Designing a minibinder against the anaerobic ribonucleoside-triphosphate reductase activating protein

This site on the anaerobic ribonucleoside-triphosphate reductase activating protein from Pseudomonadota mixes greasy side chains with acidic ones and with backbone polar groups. A binder has to cover the first kind without leaving the others cut off from water and unpartnered.

Target sequence: MQKLRYLHEEVVWIEVPGEVSLAYQFTGCPLRCKGCHSADTWKLGTGKQLSPDYFRQRLVQYQNLITCVLFMGGEWQSEQLLPYLRLAQEANLKTCLYTGLEKEEVPTELLPYLDYLKVGPWIAELGGLDNPNTNQRFIDQRTGAVLNHLFY

Starting minibinder, 68 residues: QPPPPTPEDIAFAEAQQRALDFMLENKGSEDSPAMALRFAEILRLLFHELKRNHPDFRPLSPFAPENF

Structure prediction before any mutation:
């Protein structure tokens, strides 16, 4: 089973409204959405390998700064992703998953460990979360509320 | 090929980096958690203002994907 690999790790400020998030952009996405700005993430084996020890060290480094961990992708390796969701929660951080799947397609084992969830594939004509006409939904998983209006 | 960043794209990216740099430099302050959330609120308000006033502003760059 291939370990999770990521192209980018950065602190982001707007992708999860109300949170300061340490974000990981994972590689190997099978969806290959047409016109996707993240096409570099499609190739398996690219990026840096994520490990639990490294991840814990980064959470300590960003202690008292970050409030959330954002996983951009990684749900196609849900067994590998789940331990990181648990580690984030053990550090008292919120969790968010950005996926191109429809909500009903998200591996159900992940759902109890997610505070926020962005679903919906990239459809270029409909744009992203900052477009009121998007097919994408940003969801507060605890309440079920759709929070797209926070991106307008 | 993506279009080159606008001046607003650059300014917003710089604002985010300066917020991060400031917070990392002041990490040990008892005010740090509240201050980080305050910066996030300010940056979100700036994001909305830039979007409203600059139709070519694109804050979600290729390295901050809006979908998968």
């Amino acid at each position: 089973m291939q370990k999770l690999r990521y192209l980018h790790e950065e602190v982001v400020w707007i992708e999860v409204p109300g949170e300061v998030s340490l974000a990981y952009q994972f590689t190997g996405c099978p969806l290959r959405c047409k016109g996707c700005h993240s096409a570099d993430t499609w190739k398996l084996g690219t990026g840096k390998q994520l490990s639990p020890d490294y991840f814990r060290q980064r959470l300590v480094q960003y202690q008292n700064l970050i409030t959330c961990v954002l996983f951009m992708g990684g749900e196609w390796q849900s067994e590998q992703l789940l331990p990181y969701l648990r580690l984030a929660q053990e550090a008292n951080l919120k969790t968010c998953l950005y996926t191109g799947l429809e909500k009903e397609e998200v591996p159900t084992e992940l759902l109890p460990y997610l505070d926020y969830l962005k679903v919906g594939p990239w459809i270029a004509e409909l744009g992203g979360l900052d477009n009121p006409n998007t097919n994408q939904r940003f969801i507060d998983q605890r309440t079920g509320a759709v929070l797209n209006h926070l991106f307008y | 090929q993506p279009p080159p960043p606008t001046p607003e794209d650059i300014a917003f990216a710089e604002a985010q980096q300066r917020a991060l740099d400031f917070m990392l430099e002041n990490k040990g302050s008892e005010d740090s958690p509240a201050m980080a959330l305050r910066f996030a609120e300010i940056l979100r308000l700036l994001f909305h203002e830039l979007k409203r006033n600059h139709p070519d502003f694109r804050p979600l760059s290729p390295f901050a994907p809006e979908n998968f």

All structures and binding outcomes here come from computation, and none is measured. Each round is compared with the baseline, the best design so far. Residues belong to the binder unless marked as the target's.

Round 1. Problem: A19, in helix 1, rests against target W13. What is the expected effect of A19L? Solution: Binding is likely comparable, and the baseline stays. Leucine meets the same tryptophan while F39 loses touch with it, so one contact may simply replace another.

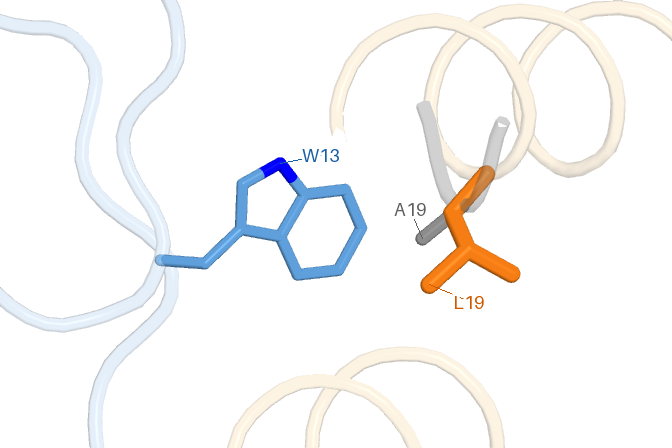
A19L beside target W13, with the old side chain gray, the new one orange and the target's residues blue. Only one of the repeated predictions is pictured each time, with dashes for its possible hydrogen bonds; some don't hold up in repeat predictions, and the text doesn't count them.

Round 2. Problem: P65, in the C-terminal loop, touches target M72. Is P65S bad news for binding? Solution: No, predicted binding rises, and P65S enters the baseline. Serine has no steady partner, but F63 gains target E15 and Y24, and N67 gains target Y98, while E66 lets go of target H37 and W122. Removing the rigid proline may let the loop settle differently.

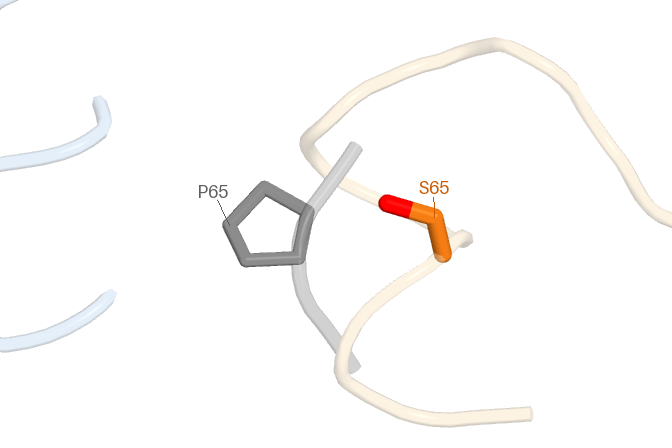
P65S, with the old binder overlaid on the new pose and no target residue near enough to draw.

Round 3. Problem: Loop residue P59 has no steady target contact. Does P59V make a better or a worse binder? Solution: Neither, by prediction, so it is set aside. Valine reaches target I14 and the P62 backbone hydrogen-bonds to target Q25, but the added contacts bring no clear benefit.

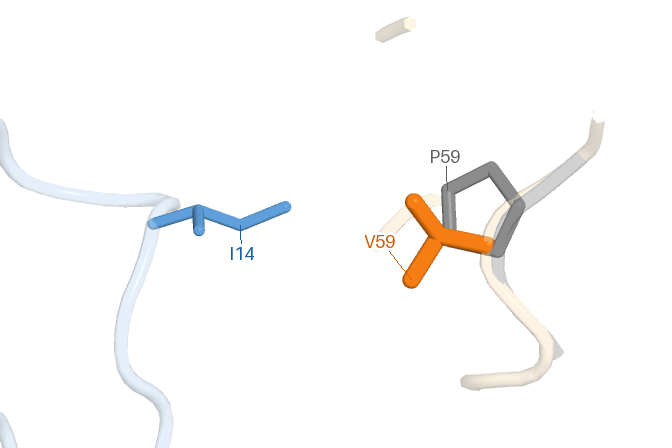
P59V with target I14.

Round 4. Problem: A40, in helix 2, grazes target W13, E19 and V20, and loop residue A64 grazes target E15. Does A40F+A64D improve binding? Solution: No, predicted binding is far worse, and the pair is dropped. The variant cannot be placed reliably on the target. Phenylalanine may crowd the interface, or aspartate may repel target E15, but the effects cannot be separated.

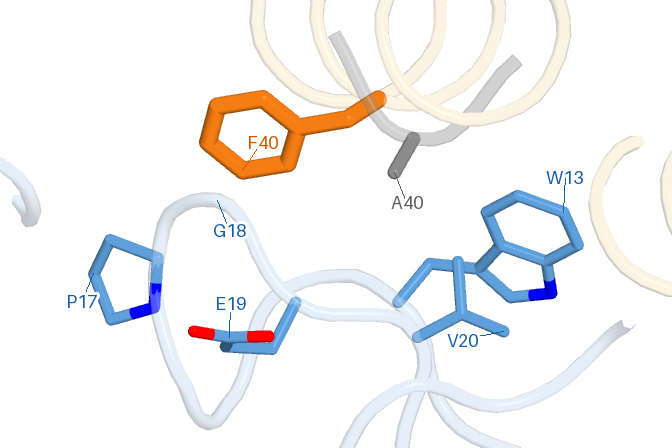
A40F with target W13, P17, G18, E19 and V20.

Round 5. Problem: P33, early in helix 2, lies against target N64. How does P33I affect recognition of the target? Solution: Modelled recognition improves, and P33I is kept. Isoleucine touches target N64, L65 and T67, and neighbouring S32 gains a hydrogen bond to the backbone of target N64. The branched side chain probably covers this patch more fully.

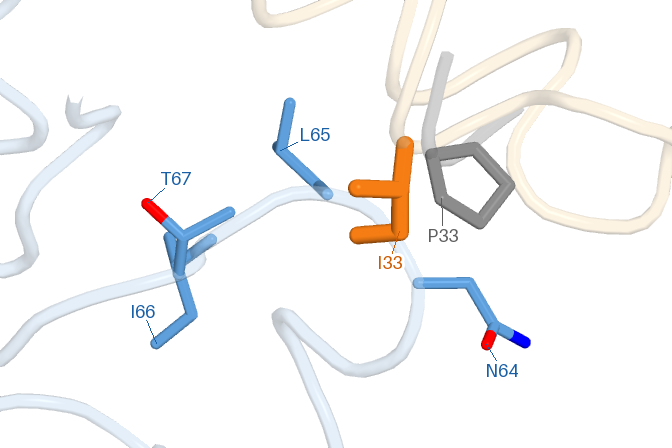
P33I with target N64, L65, I66 and T67.

Round 6. Problem: The terminal F68 contacts target I14 and D130. Should F68R go forward into affinity maturation? Solution: It is optional, since predicted binding is about the same, and the baseline keeps F68. The R68 backbone hydrogen-bonds to target K118 and Q136, perhaps offsetting the lost aromatic contacts and the separation of N67 from target Y98.

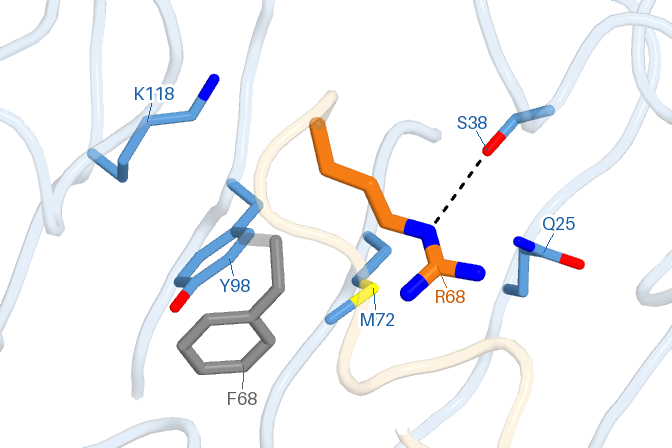
F68R with target Q25, Y98 and K118, the old binder overlaid on the new pose.

Round 7. Problem: In the loop, S65 touches target H37, and N67 hydrogen-bonds to target Y98 and, backbone to backbone, target L129. What outcome is expected for S65A+N67Q? Solution: Binding is likely comparable, so neither is adopted. The hydrogen bond to target Y98 goes, but both positions retain their backbone bonds, which may matter more here.

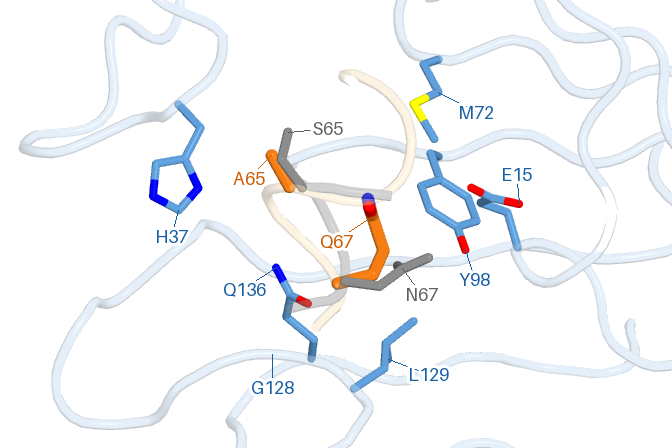
S65A+N67Q with target H37, Y98 and L129.

Round 8. Problem: L37, in helix 2, sits against target E19 and T67. Is L37F bad news? Solution: Yes, predicted binding suffers greatly, and leucine stays. Phenylalanine keeps target T67 but trades target E19 for G18. The broad, flat ring probably fits poorly in a space that suits leucine.

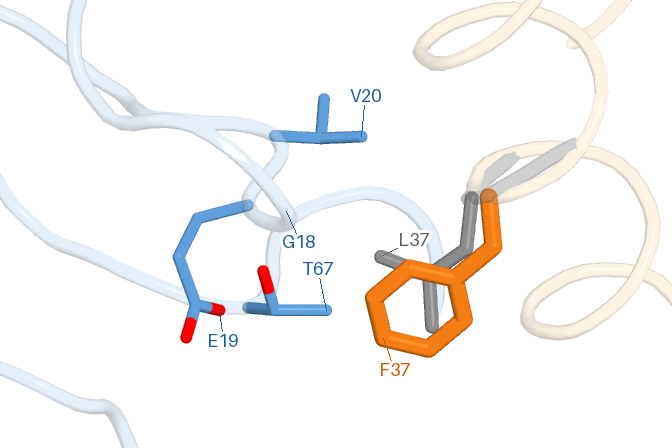
L37F with target G18, E19, V20 and T67.

Round 9. Problem: L37 touches target E19 and T67, while K51, further along helix 2, forms a salt bridge with target D130. Does L37N+K51N give a better or a worse binder? Solution: A far worse one is predicted, and it is discarded. N37 only brushes target G18 and V20, and N51 hydrogen-bonds to target D130. Lost nonpolar contact and lost charge pairing could both contribute.

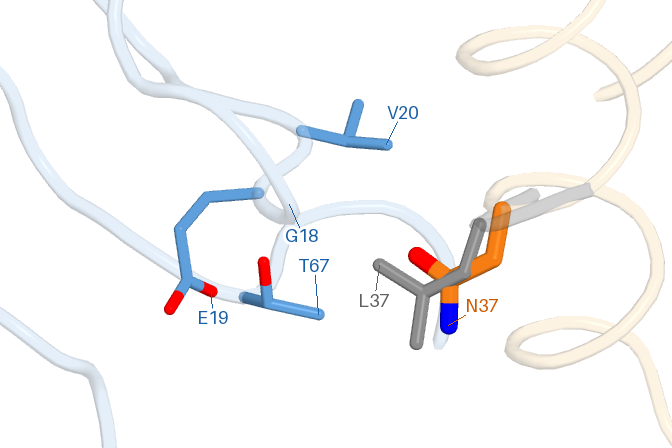
L37N with target G18, E19, V20 and T67.

Round 10. Problem: S32, in helix 2, hydrogen-bonds to the backbone of target N64, and N67 engages target Y98 and L129. Does S32A+N67E improve binding? Solution: No, the prediction is roughly neutral, and the baseline stands. A32 still touches target N64, while E67 moves to target C36, H37 and W122. The loop seems to have an alternative arrangement of similar worth.

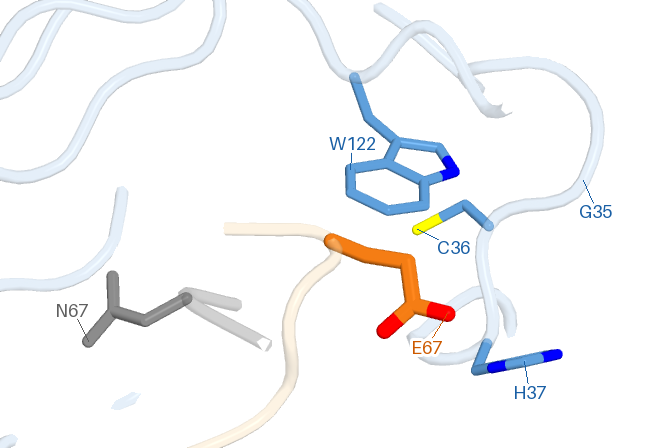
N67E with target G35, C36, H37 and W122, the old binder overlaid on the new pose.

Round 11. Problem: M23, in helix 1, leans on target L65, and P59 lacks a steady partner. What does M23S+P59V do to recognition? Solution: Computed recognition improves, and both mutations are carried forward. S23 still meets target L65, V59 skims target I14, and L20 gains target W13. P59V alone is neutral in round 3, hinting that a smaller residue 23 helps helix 1 settle, but the baseline differs, so the credit stays with the pair.

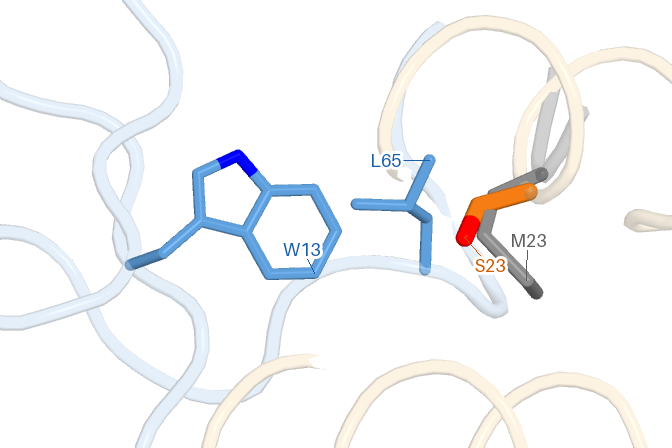
M23S with target W13 and L65.

Round 12. Problem: Q16, in helix 1, lies against target W13. Does Q16W belong in affinity maturation? Solution: No, it is predicted to undermine binding severely and is left out. Tryptophan spreads over target V12, W13 and I14, while E66 loses target H37. The wider contact does not explain the loss, though the bulky ring may disturb how the binder sits.

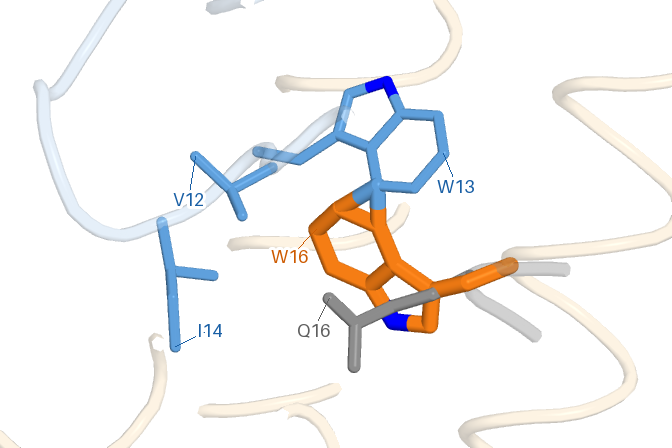
Q16W with target V12, W13 and I14.

Round 13. Problem: R44, in helix 2, hydrogen-bonds to the backbone of target L150, and loop residue E66 contacts target C36, H37, W122 and Q136. What is expected of R44A+E66R? Solution: Binding is likely much impaired, and the baseline is unchanged. No dependable bound structure emerges. Removing the R44 hydrogen bond, reversing the charge at position 66, or both could be responsible.

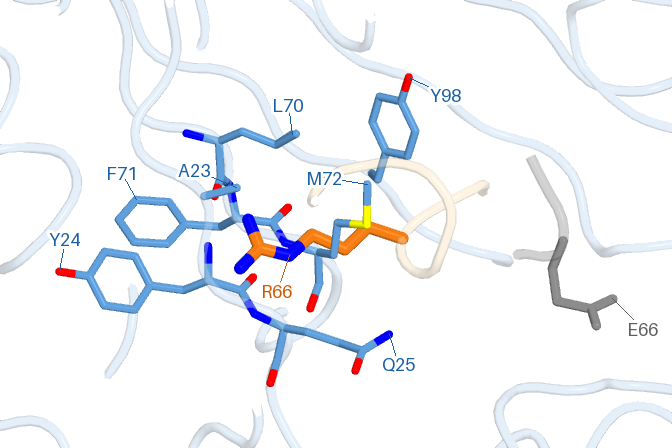
E66R with target Y24, Q25, M72 and Y98, the variant overlaid on the earlier design's pose.

Round 14. Problem: In helix 2, L37 meets target E19 and T67, and L43 meets target W13. Does L37Q+L43M spell trouble? Solution: Yes, modelled binding falls sharply, and the pair is rejected. Q37 holds only target T67, M43 stays on target W13, and P62 and E66 each lose hydrogen bonding. A polar amide may be a poor substitute for leucine, though this round alone cannot assign blame.

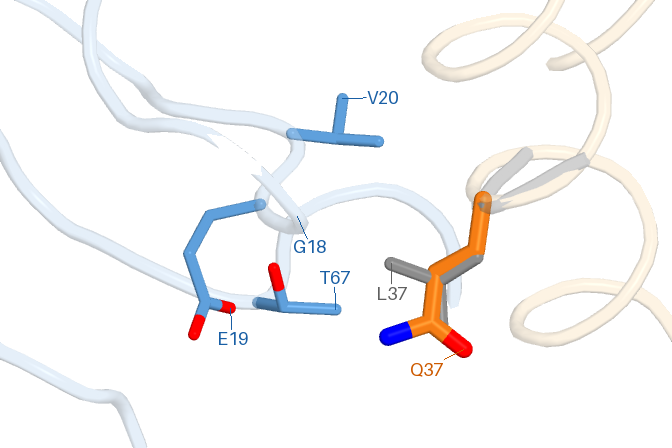
L37Q with target G18, E19, V20 and T67.

Round 15. Problem: L43 rests on target W13. Does L43M alone make the binder better or worse? Solution: Neither, as predicted binding stays comparable, and L43 remains. Methionine, also nonpolar, preserves the contact. This points to L37Q as the main cause of the loss in round 14.

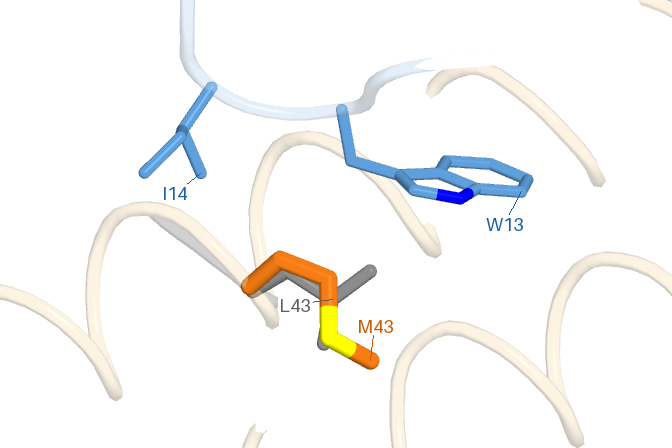
L43M with target W13 and I14.

Round 16. Problem: K51 lies along target D130 in a salt bridge, and loop residue S61 grazes target E10 and E15. Does K51R+S61R improve binding? Solution: No, computed binding is worse, and neither is kept. R61 forms salt bridges with both glutamates, and R51 keeps its bridge but fits less closely. L20 loses target W13 and F63 loses target Y24, which may outweigh the new charge pairs.

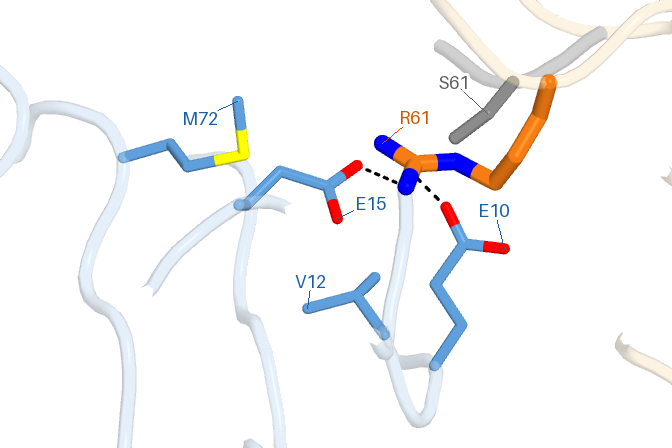
S61R with target E10, V12, E15 and M72.

Round 17. Problem: H48, in helix 2, touches target F151 and Y152 and hydrogen-bonds to the backbone of target L150 and Y152, while S65 skims target H37 and S38. How does H48I+S65A affect recognition? Solution: Predicted recognition improves, and this becomes the baseline. I48 gives up the hydrogen bonds but keeps both aromatic neighbours, A65 has no steady contact, and R44 gains target P17. A nonpolar side chain may suit those rings better, although neither mutation is tested alone.

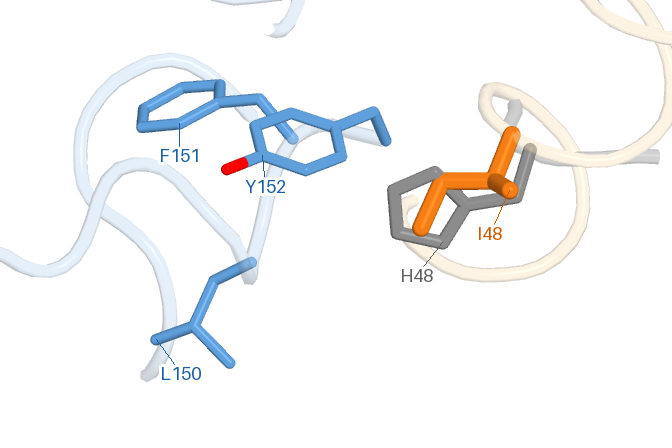
H48I with target L150, F151 and Y152.

The best design overall is that of round 17. It differs from the start by M23S+P33I+H48I+P59V+P65A and is predicted to bind far better, with a confidently modelled interface.

Final sequence: QPPPPTPEDIAFAEAQQRALDFSLENKGSEDSIAMALRFAEILRLLFIELKRNHPDFRVLSPFAAENF

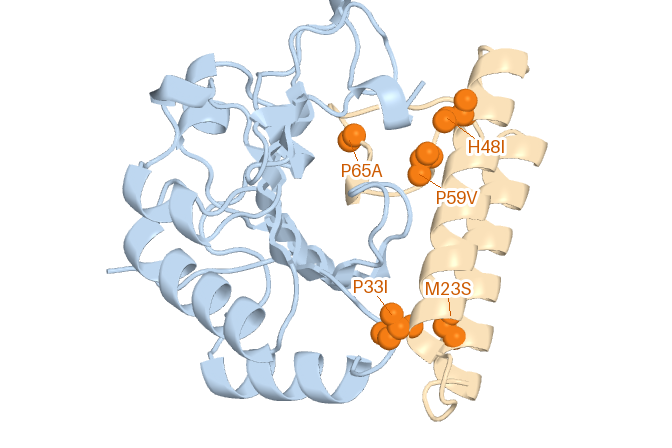
The final complex, with the target pale blue, the binder pale orange and side chains that differ from the start as orange spheres.

The predictions favor a largely nonpolar helical face. F12, Q16, A19, F39, L43 and F47 surround target W13 and I14, while S23, L24 and I33 cover target L65. Position 37 prefers leucine against target E19 and T67, and position 33 prefers isoleucine to proline. Position 43 accepts leucine or methionine. Serine at 23 and isoleucine at 48, the latter against target F151 and Y152, are each favored as part of a pair.

Around that face, the favored designs retain R44 at the backbone of target L150, K51 paired with target D130, and E66 near target W122. In the loop, F63 lies across the target's strands, position 65 does well with a small residue other than proline, and positions 67 and 68 tolerate the polar replacements tried.

The predictions argue against tryptophan at 16 and aromatic or amide side chains at 37, and against the combinations A40F+A64D, R44A+E66R and K51R+S61R. Extra bulk or extra salt bridges are no assurance of better predicted binding at this site.